Scientist: The target is the disulfide bond formation protein DsbA, from Streptomyces.
Target sequence: MEDHSDRPVLDYWCELQCSDCHRAQGDLDALRERYGERLEIRLRHFPLEKHKHAYAAAQAAEEAFAQGRGDAYAAAVLARSAELAERGEELLLEVARELGLDAGEFESALIDGRHLLIVDADQAEGKAIGVKGTPTYVVGGERLDGGKSQEGLRERIEKIVDGLLGESA
Starting binder, a minibinder of 86 residues: VAFSPAFRAIFRSLRDPRSRRRLEEILASGDFDRLRALFEFYLEDRGFDESQLREAMIREGVAAARRAGLDPEAERRRLEEVFRRR

Computed backbone of the complex, before any changes:
């Protein structure tokens, strides 16, 4: 039996128009490579109302998660965040097609709002635990603000995760 | 029974099983701080009517209890306590 329910979870609050979240993708990739299935890394939405396409992008990312490619989709959109600011939903559908996803379902999801509750629940939780900007990480009960300097941040996350994984004995 | 467009869109999203599962996960966690955070977010950031919001969230939680074979009256009383304004 694989007991994935007991593994550590790294939540990161992210907004897809945020350049700092794009810069953070390298650290997230390194954490995925180091820990594999021993660490769950979970994108949590934190759209700002001042960013015109942030809510649409969050819903699109959730549709990509529903289709099994959420992390790849979020990374691809973040890499083009300046285009997202200008092109909005046109870019979101283009990225879906480039990844081989069902863009018709993306268009439907953005119209019918099927993911709005998920996005709002993430944002509400982020606000309640003191998230002020993106990216912000939570692991082992510790909140780590990543919107400023990224210096030493991955090392701090690794120390927390290593401690959680080593405590079973 | 006229709800704002934003209110309608959010609760229409519960037609989707994935959205219902997220709400059910919040309810099943027993972490009333998470559930309260969503309620307060909707009151404060979305400006929803408190009476309409409370009724809608209690209705959805009771429906989830019925689907799980639990006592819907017990769940309703629990949710009423969670959503009582402090």
């Amino acid at each position: 039996m694989e007991d994935h329910s007991d593994r550590p979870v790294l939540d990161y609050w992210c907004e897809l128009q945020c350049s700092d979240c794009h810069r953070a993708q390298g650290d997230l990739d390194a954490l995925r490579e180091r820990y594999g299935e021993r660490l769950e890394i979970r994108l949590r939405h934190f759209p700002l109302e001042k960013h015109k396409h942030a809510y649409a992008a969050a819903q699109a990312a959730e549709e990509a998660f529903a289709q099994g490619r959420g992390d790849a989709y979020a990374a691809a959109v973040l890499a083009r965040s300046a285009e997202l600011a200008e092109r909005g939903e046109e870019l979101l559908l283009e990225v879906a097609r480039e990844l081989g996803l069902d863009a018709g379902e993306f268009e439907s999801a953005l119209i019918d709002g099927r993911h709005l509750l998920i996005v709002d629940a993430d944002q509400a939780e982020g606000k309640a635990i003191g998230v002020k900007g993106t990216p912000t990480y939570v692991v082992g009960g510790e909140r780590l603000d990543g919107g400023k300097s990224q210096e030493g941040l991955r090392e701090r996350i690794e120390k927390i995760v290593d401690g959680l994984l080593g405590e079973s004995a | 029974v006229a709800f704002s467009p934003a209110f309608r869109a959010i609760f229409r999203s519960l037609r989707d099983p994935r959205s219902r599962r997220r709400l059910e996960e919040i309810l099943a966690s027993g972490d009333f701080d998470r559930l309260r955070a969503l309620f307060e977010f909707y009151l404060e950031d979305r400006g929803f009517d408190e009476s309409q919001l409370r009724e809608a969230m209690i209705r959805e939680g009771v429906a989830a209890a019925r689907r799980a074979g639990l006592d819907p009256e017990a769940e309703r009383r629990r949710l009423e306590e969670v959503f009582r304004r402090r």

Colleague: Everything here is computed: both the structures and the stronger-or-weaker verdicts come from a structure prediction model, and no assay stands behind them.

Scientist: Round one makes two mutations, R12Q in the binder's helix 1 and F41L in its helix 3. What do the old residues touch?

Colleague: R12 only grazes the target's D112, while F41 covers D120, Q123, A124 and K127. With both mutations, the modelled interaction gets weaker, so the template stays as it is. L41 keeps only D120, and the nearby binder residue D45 loses its salt bridge with K127. Probably leucine, smaller and not aromatic, covers less of this surface, though R12Q may contribute.

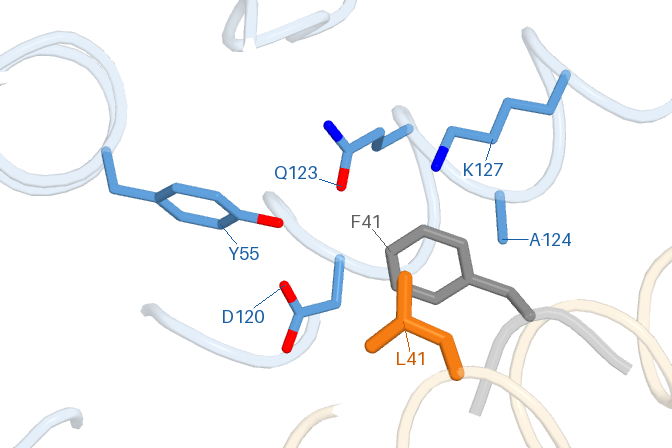
F41L in close-up, with the old side chain gray, the new one orange and target residues such as D120, Q123, A124 and K127 blue. Here and below, any dashes link polar atoms that lie close in one sampled model; the text counts only contacts that most of the models share.

Scientist: Next come I10L in helix 1, R18G in helix 2 and L38G in helix 3. In the template, I10 sits against the target's L116, R18 against A66 and L38 against A121.

Colleague: The modelled interaction gets much weaker, and the model no longer settles on a way of docking the binder. Two of the three mutations replace a full side chain with none, which likely removes contact area. The round can't say which one matters most.

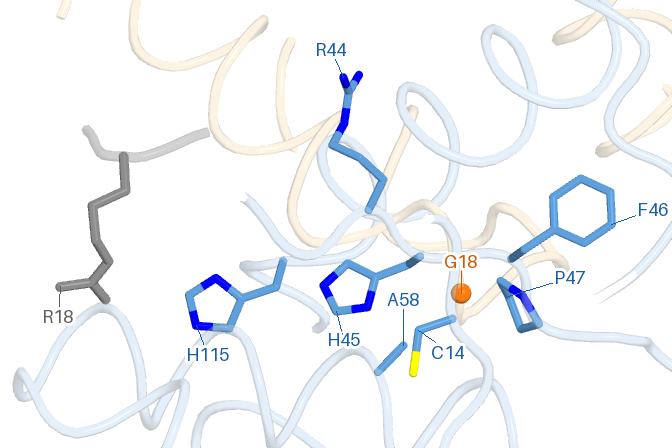
R18G laid onto the earlier design's pose, near target residues including R44, A58 and H115.

Scientist: Round three is A9F in helix 1, I26D in helix 2 and Y42K in helix 3, again on the starting design.

Colleague: A9 lightly meets the target's G113 and L116, I26 has a slight contact with A121, and Y42 lies against L117 and D120. This trio makes the modelled interaction much weaker, with no reliable placement left. I26D puts a charge beside an alanine, a plausible part of the problem. Y42K is harder to read, since a lysine could in principle suit D120.

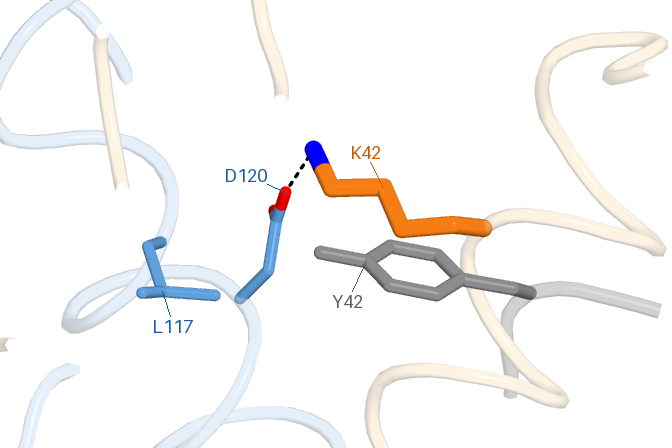
Y42K in close-up, with target residues L117 and D120.

Scientist: And L14F in helix 1, with R34E and A37W in helix 3?

Colleague: L14 rests on the target's L117. R34 pairs with E125 in a salt bridge, and A37 just reaches A124 and A128. The outcome is a large loss: the modelled interaction weakens and the docked pose dissolves. R34E sets a negative charge facing E125, so repulsion is a likely contributor, but two bulkier side chains arrive in the same round.

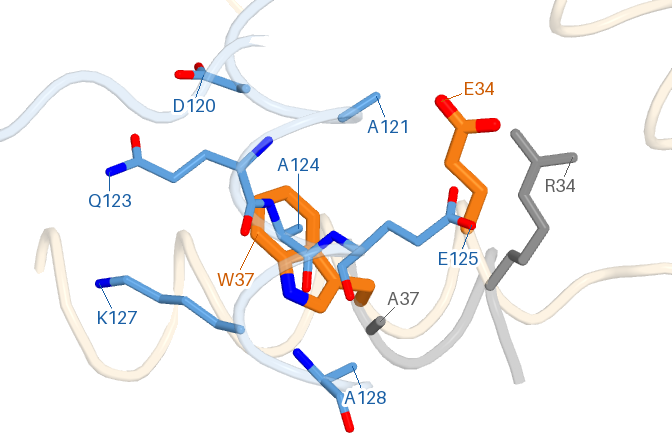
R34E and A37W laid onto the earlier design's pose, near target residues including A124, E125 and A128.

Scientist: Round five has P5D and S13G in helix 1, plus F41R in helix 3. Does P5 touch anything?

Colleague: Nothing steadily. S13 sits against the target's R114, and F41 has its broad contact with D120, Q123, A124 and K127. The modelled interaction becomes far weaker, and no trustworthy pose remains. Arginine at 41 would bring positive charge near K127, which may hurt, though the three mutations can't be separated.

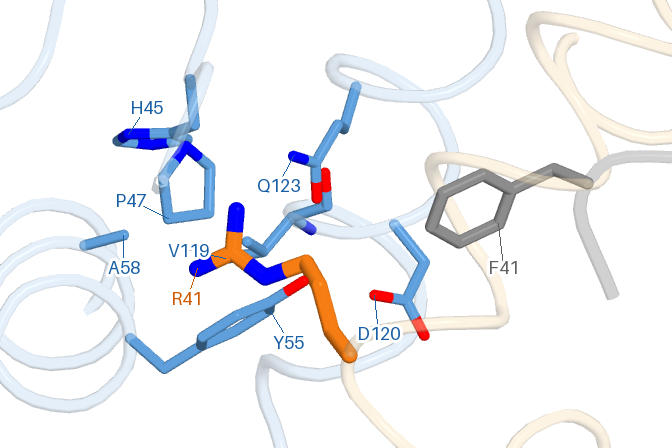
F41R laid onto the earlier design's pose, near target residues including Y55, D120 and Q123.

Scientist: Now R18E in helix 2 and L38I in helix 3. R18 lies on the target's A66, and L38 on A121.

Colleague: The modelled interaction gets weaker, though the binder still docks. I38 keeps its contact with A121, whereas E18 loses steady contact with the target. That makes R18E the likelier culprit, perhaps because it brings negative charge towards the target's E62, but the pair isn't split.

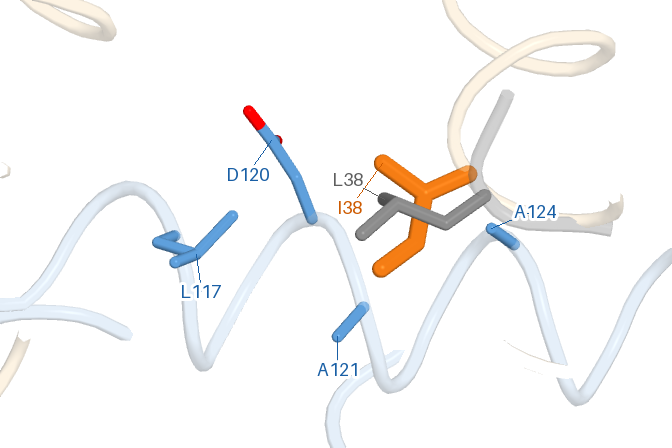
L38I in close-up, with target residues including L117, D120 and A121.

Scientist: Round seven pairs A9I in helix 1 with R46H in helix 3.

Colleague: A9 makes only light contact with the target's G113 and L116, while R46 forms a salt bridge with D120. Together the mutations leave the modelled interaction much weaker and the pose unresolved. Histidine is shorter than arginine and usually carries less positive charge, so the link to D120 may suffer. A9I could matter too.

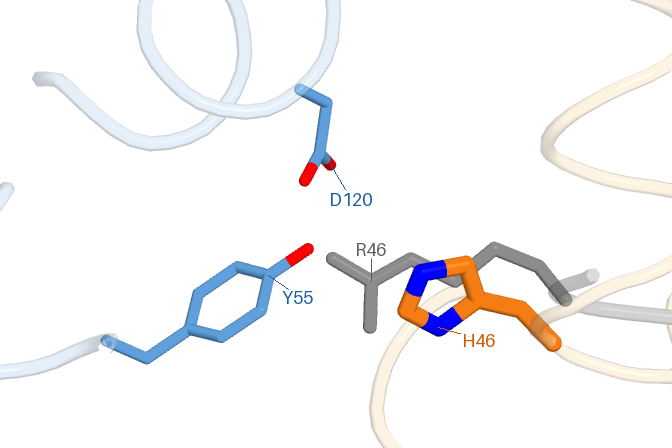
R46H in close-up, with target residues Y55 and D120.

Scientist: F32P in helix 3 and S51A in helix 4 come next. Neither old residue has a steady contact with the target.

Colleague: The modelled interaction gets much stronger, and both mutations enter the template. P32 and A51 still touch nothing on the target. Elsewhere, the side chains of R12, S13 and S19 gain hydrogen bonds to the target's backbone, at D112, L117 and I118 respectively. Any benefit must be indirect, and the contacts don't show how it arises.

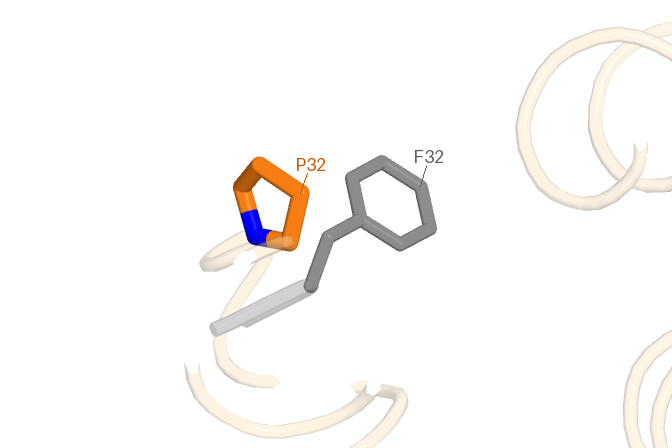
F32P in close-up, with no target residue near enough to be drawn.

Scientist: On that new template: S13K in helix 1, S19T in helix 2 and R46Y in helix 3.

Colleague: S13 now hydrogen-bonds to the target's backbone at G113, R114, L116 and L117. S19 does so at I118 and also rests on L117. R46 holds D120 in a salt bridge and reaches Y55 and L116. Changing all three makes the modelled interaction far weaker, and the pose is lost. K13 would put a positive charge near R114, and Y46 has none to offer D120; either could contribute.

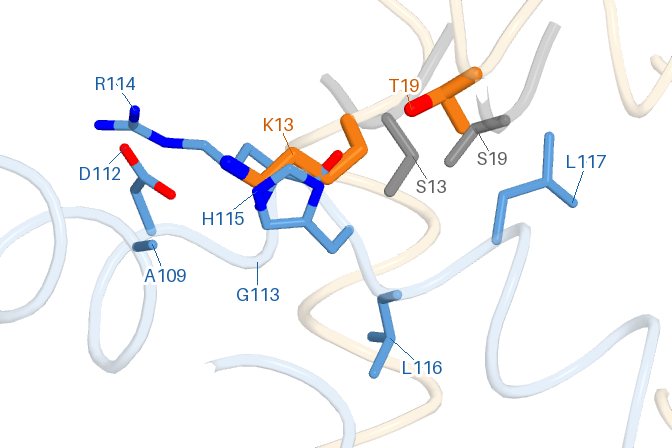
S13K and S19T laid onto the earlier design's pose, near target residues including G113, R114 and L117.

Scientist: Round ten is I10V in helix 1 and I58L in helix 4. I10 sits against the target's L116 and L117, and I58 is clear of the target.

Colleague: The modelled interaction gets stronger, so V10 and L58 join the template. V10 keeps L116 but gives up L117, and L58 remains clear of the target. R18 gains I118, while L23 and I26 each lose a contact. That mixed exchange doesn't explain the improvement.

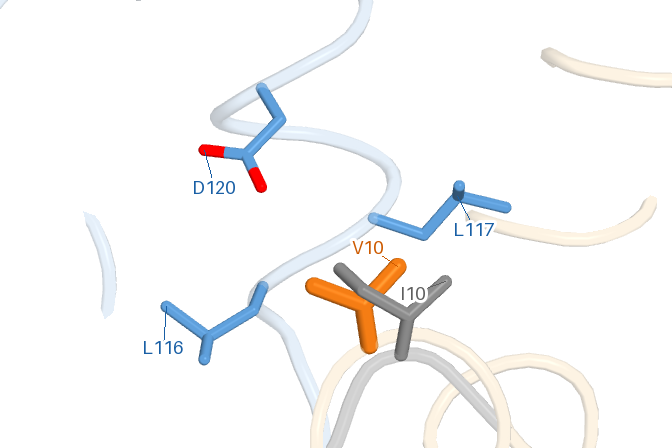
I10V in close-up, with target residues L116, L117 and D120.

Scientist: Then R22M in helix 2, with F41V and R46G in helix 3?

Colleague: R22 forms a salt bridge with the target's D122 and lies along I118, despite the like charges of R42 and R44 nearby. F41 has its usual four partners, and R46 pairs with D120. The modelled interaction drops sharply, without a dependable pose. Two positive charges that face acidic residues disappear, a probable cost, alongside a smaller side chain at 41.

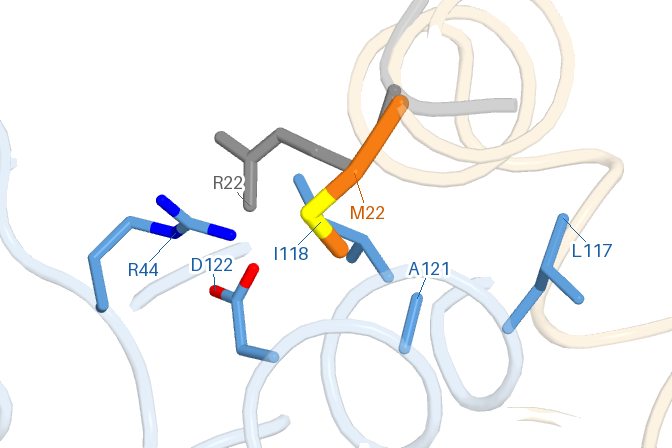
R22M laid onto the earlier design's pose, near target residues including R44, I118 and D122.

Scientist: Round twelve is F11E in helix 1 and D45E in helix 3.

Colleague: F11 has no steady target contact. D45 makes a salt bridge with K127, with the like charge of the target's E49 close by. The modelled interaction barely changes, and the template stays put. E45 keeps both the salt bridge and the awkward neighbor, as expected when one acid replaces another, and E11 still touches nothing.

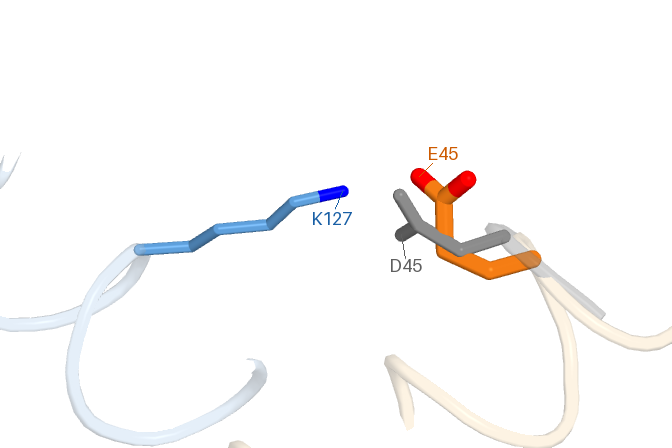
D45E in close-up, with target residue K127.

Scientist: What about R12Y in helix 1, R18M in helix 2 and Y42H in helix 3?

Colleague: R12's side chain hydrogen-bonds to the backbone of the target's D112. R18 bridges to E62 and rests on F65 and I118, while Y42 hydrogen-bonds to D120 and also meets L117. With these mutations the modelled interaction is much weaker and the docking uncertain. Methionine may still suit the greasy neighbors, but it can't answer E62's charge. The other two changes cloud the picture.

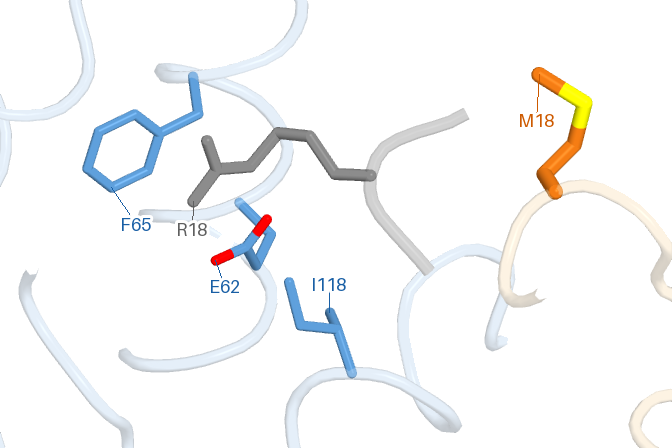
R18M laid onto the earlier design's pose, with target residues E62, F65 and I118.

Scientist: Next, V10K in helix 1, with A37R and L38Y in helix 3.

Colleague: V10 touches the target's L116, A37 skims A124 and A128, and L38 lies on A121. The modelled interaction weakens greatly, and no pose holds up. K10 would place a charge against a leucine, a poor match in polarity, while positions 37 and 38 both receive larger side chains. Any of the three could be responsible.

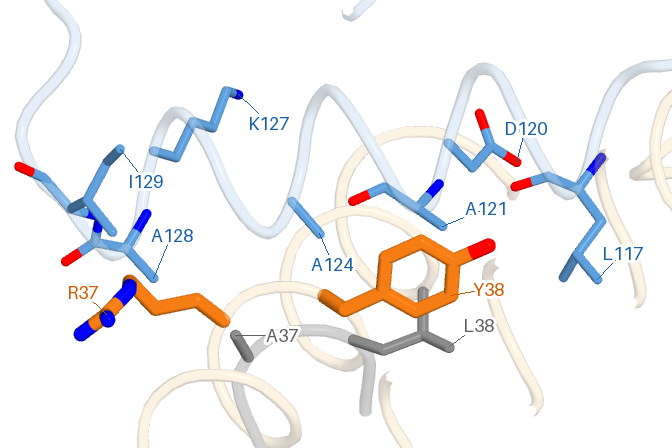
L38Y and A37R laid onto the earlier design's pose, near target residues including A121, A124 and A128.

Scientist: S13K returns in round fifteen, this time with F41N.

Colleague: S13 sits by the target's R114 and H115 and hydrogen-bonds to the backbone of L117. F41 still covers D120, Q123, A124 and K127. Again the modelled interaction gets much weaker, with no firm pose. K13 repeats the like charge near R114, and N41 swaps an aromatic ring for a small polar group. Both are plausible causes.

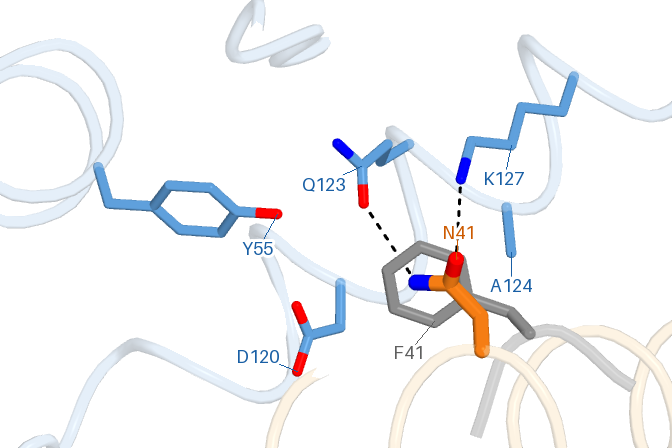
F41N in close-up, with target residues including D120, Q123, A124 and K127.

Scientist: Round sixteen has R8L in helix 1, plus M57F and V62I in helix 4. None of the old residues has a steady target contact.

Colleague: The modelled interaction gets stronger, and all three mutations are carried forward. The new residues don't touch the target either. R18 gains A66 and a hydrogen bond to the backbone of E62, and D16 now meets R114, but V10, R12 and S13 each lose a contact. The cause stays unclear.

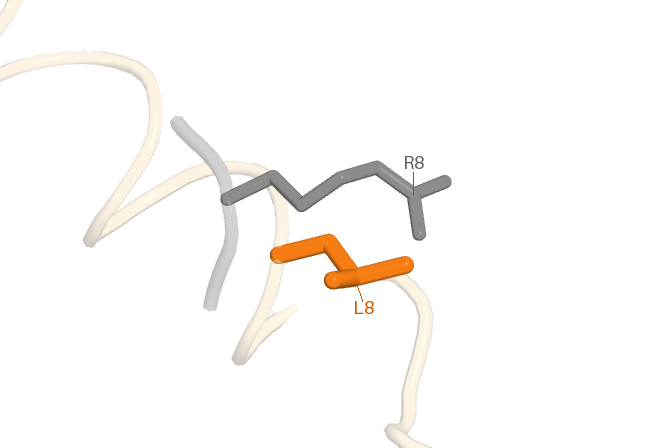
R8L in close-up, with no target residue near enough to be drawn.

Scientist: And on that template, R18V in helix 2, with D45S and R46I in helix 3?

Colleague: R18 has its salt bridge with the target's E62 and lies on A66 and I118. D45 pairs with K127, and R46 with D120. The modelled interaction becomes far weaker, and the pose falls apart. All three mutations remove a charge that has an opposite partner, which likely explains much of the loss, though not each one's share.

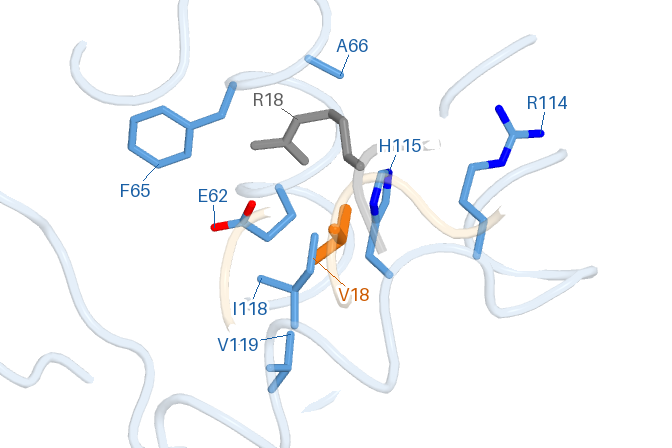
R18V laid onto the earlier design's pose, near target residues including E62, A66 and I118.

Scientist: So which design comes out on top?

Colleague: The template from round sixteen, with R8L, I10V, F32P, S51A, M57F, I58L and V62I. Its modelled interaction is much stronger than the starting design's.
Best design: VAFSPAFLAVFRSLRDPRSRRRLEEILASGDPDRLRALFEFYLEDRGFDEAQLREAFLREGIAAARRAGLDPEAERRRLEEVFRRR

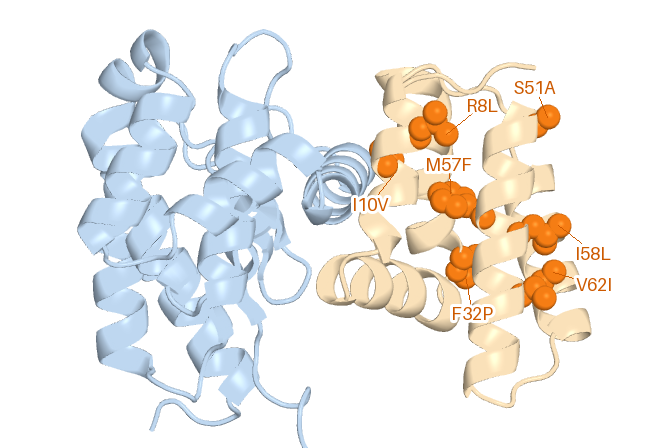
The whole final complex, with the target pale blue, the binder pale orange and the side chains that differ from the start shown as orange spheres.

Scientist: What does this target want from a binder, then?

Colleague: The predictions favor matched charges around a greasy center. On the binder, that means arginine at 18 for E62, at 22 for D122, at 34 for E125 and at 46 for D120, with an acid at 45 for K127. Aspartate and glutamate seem interchangeable there.

Position 41 favors phenylalanine: leucine, arginine, valine and asparagine all appear in weaker designs. Y42 serves D120, and neither lysine nor histidine replaces it successfully. L38 covers A121, and position 10 accepts valine or isoleucine. Near R114, a small serine at 13 looks safer than lysine or glycine.

Avoid reversing or deleting the paired charges, and be wary of bulk at 9 and 37, where alanine sits close to the target. Most of these mutations are tested in company, so the blame at any single position remains tentative.

The gains all come in rounds that alter residues away from the target, with I10V the only contact residue changed among them. The predictions therefore favor keeping the charged and aromatic contacts and looking for improvements in the rest of the binder.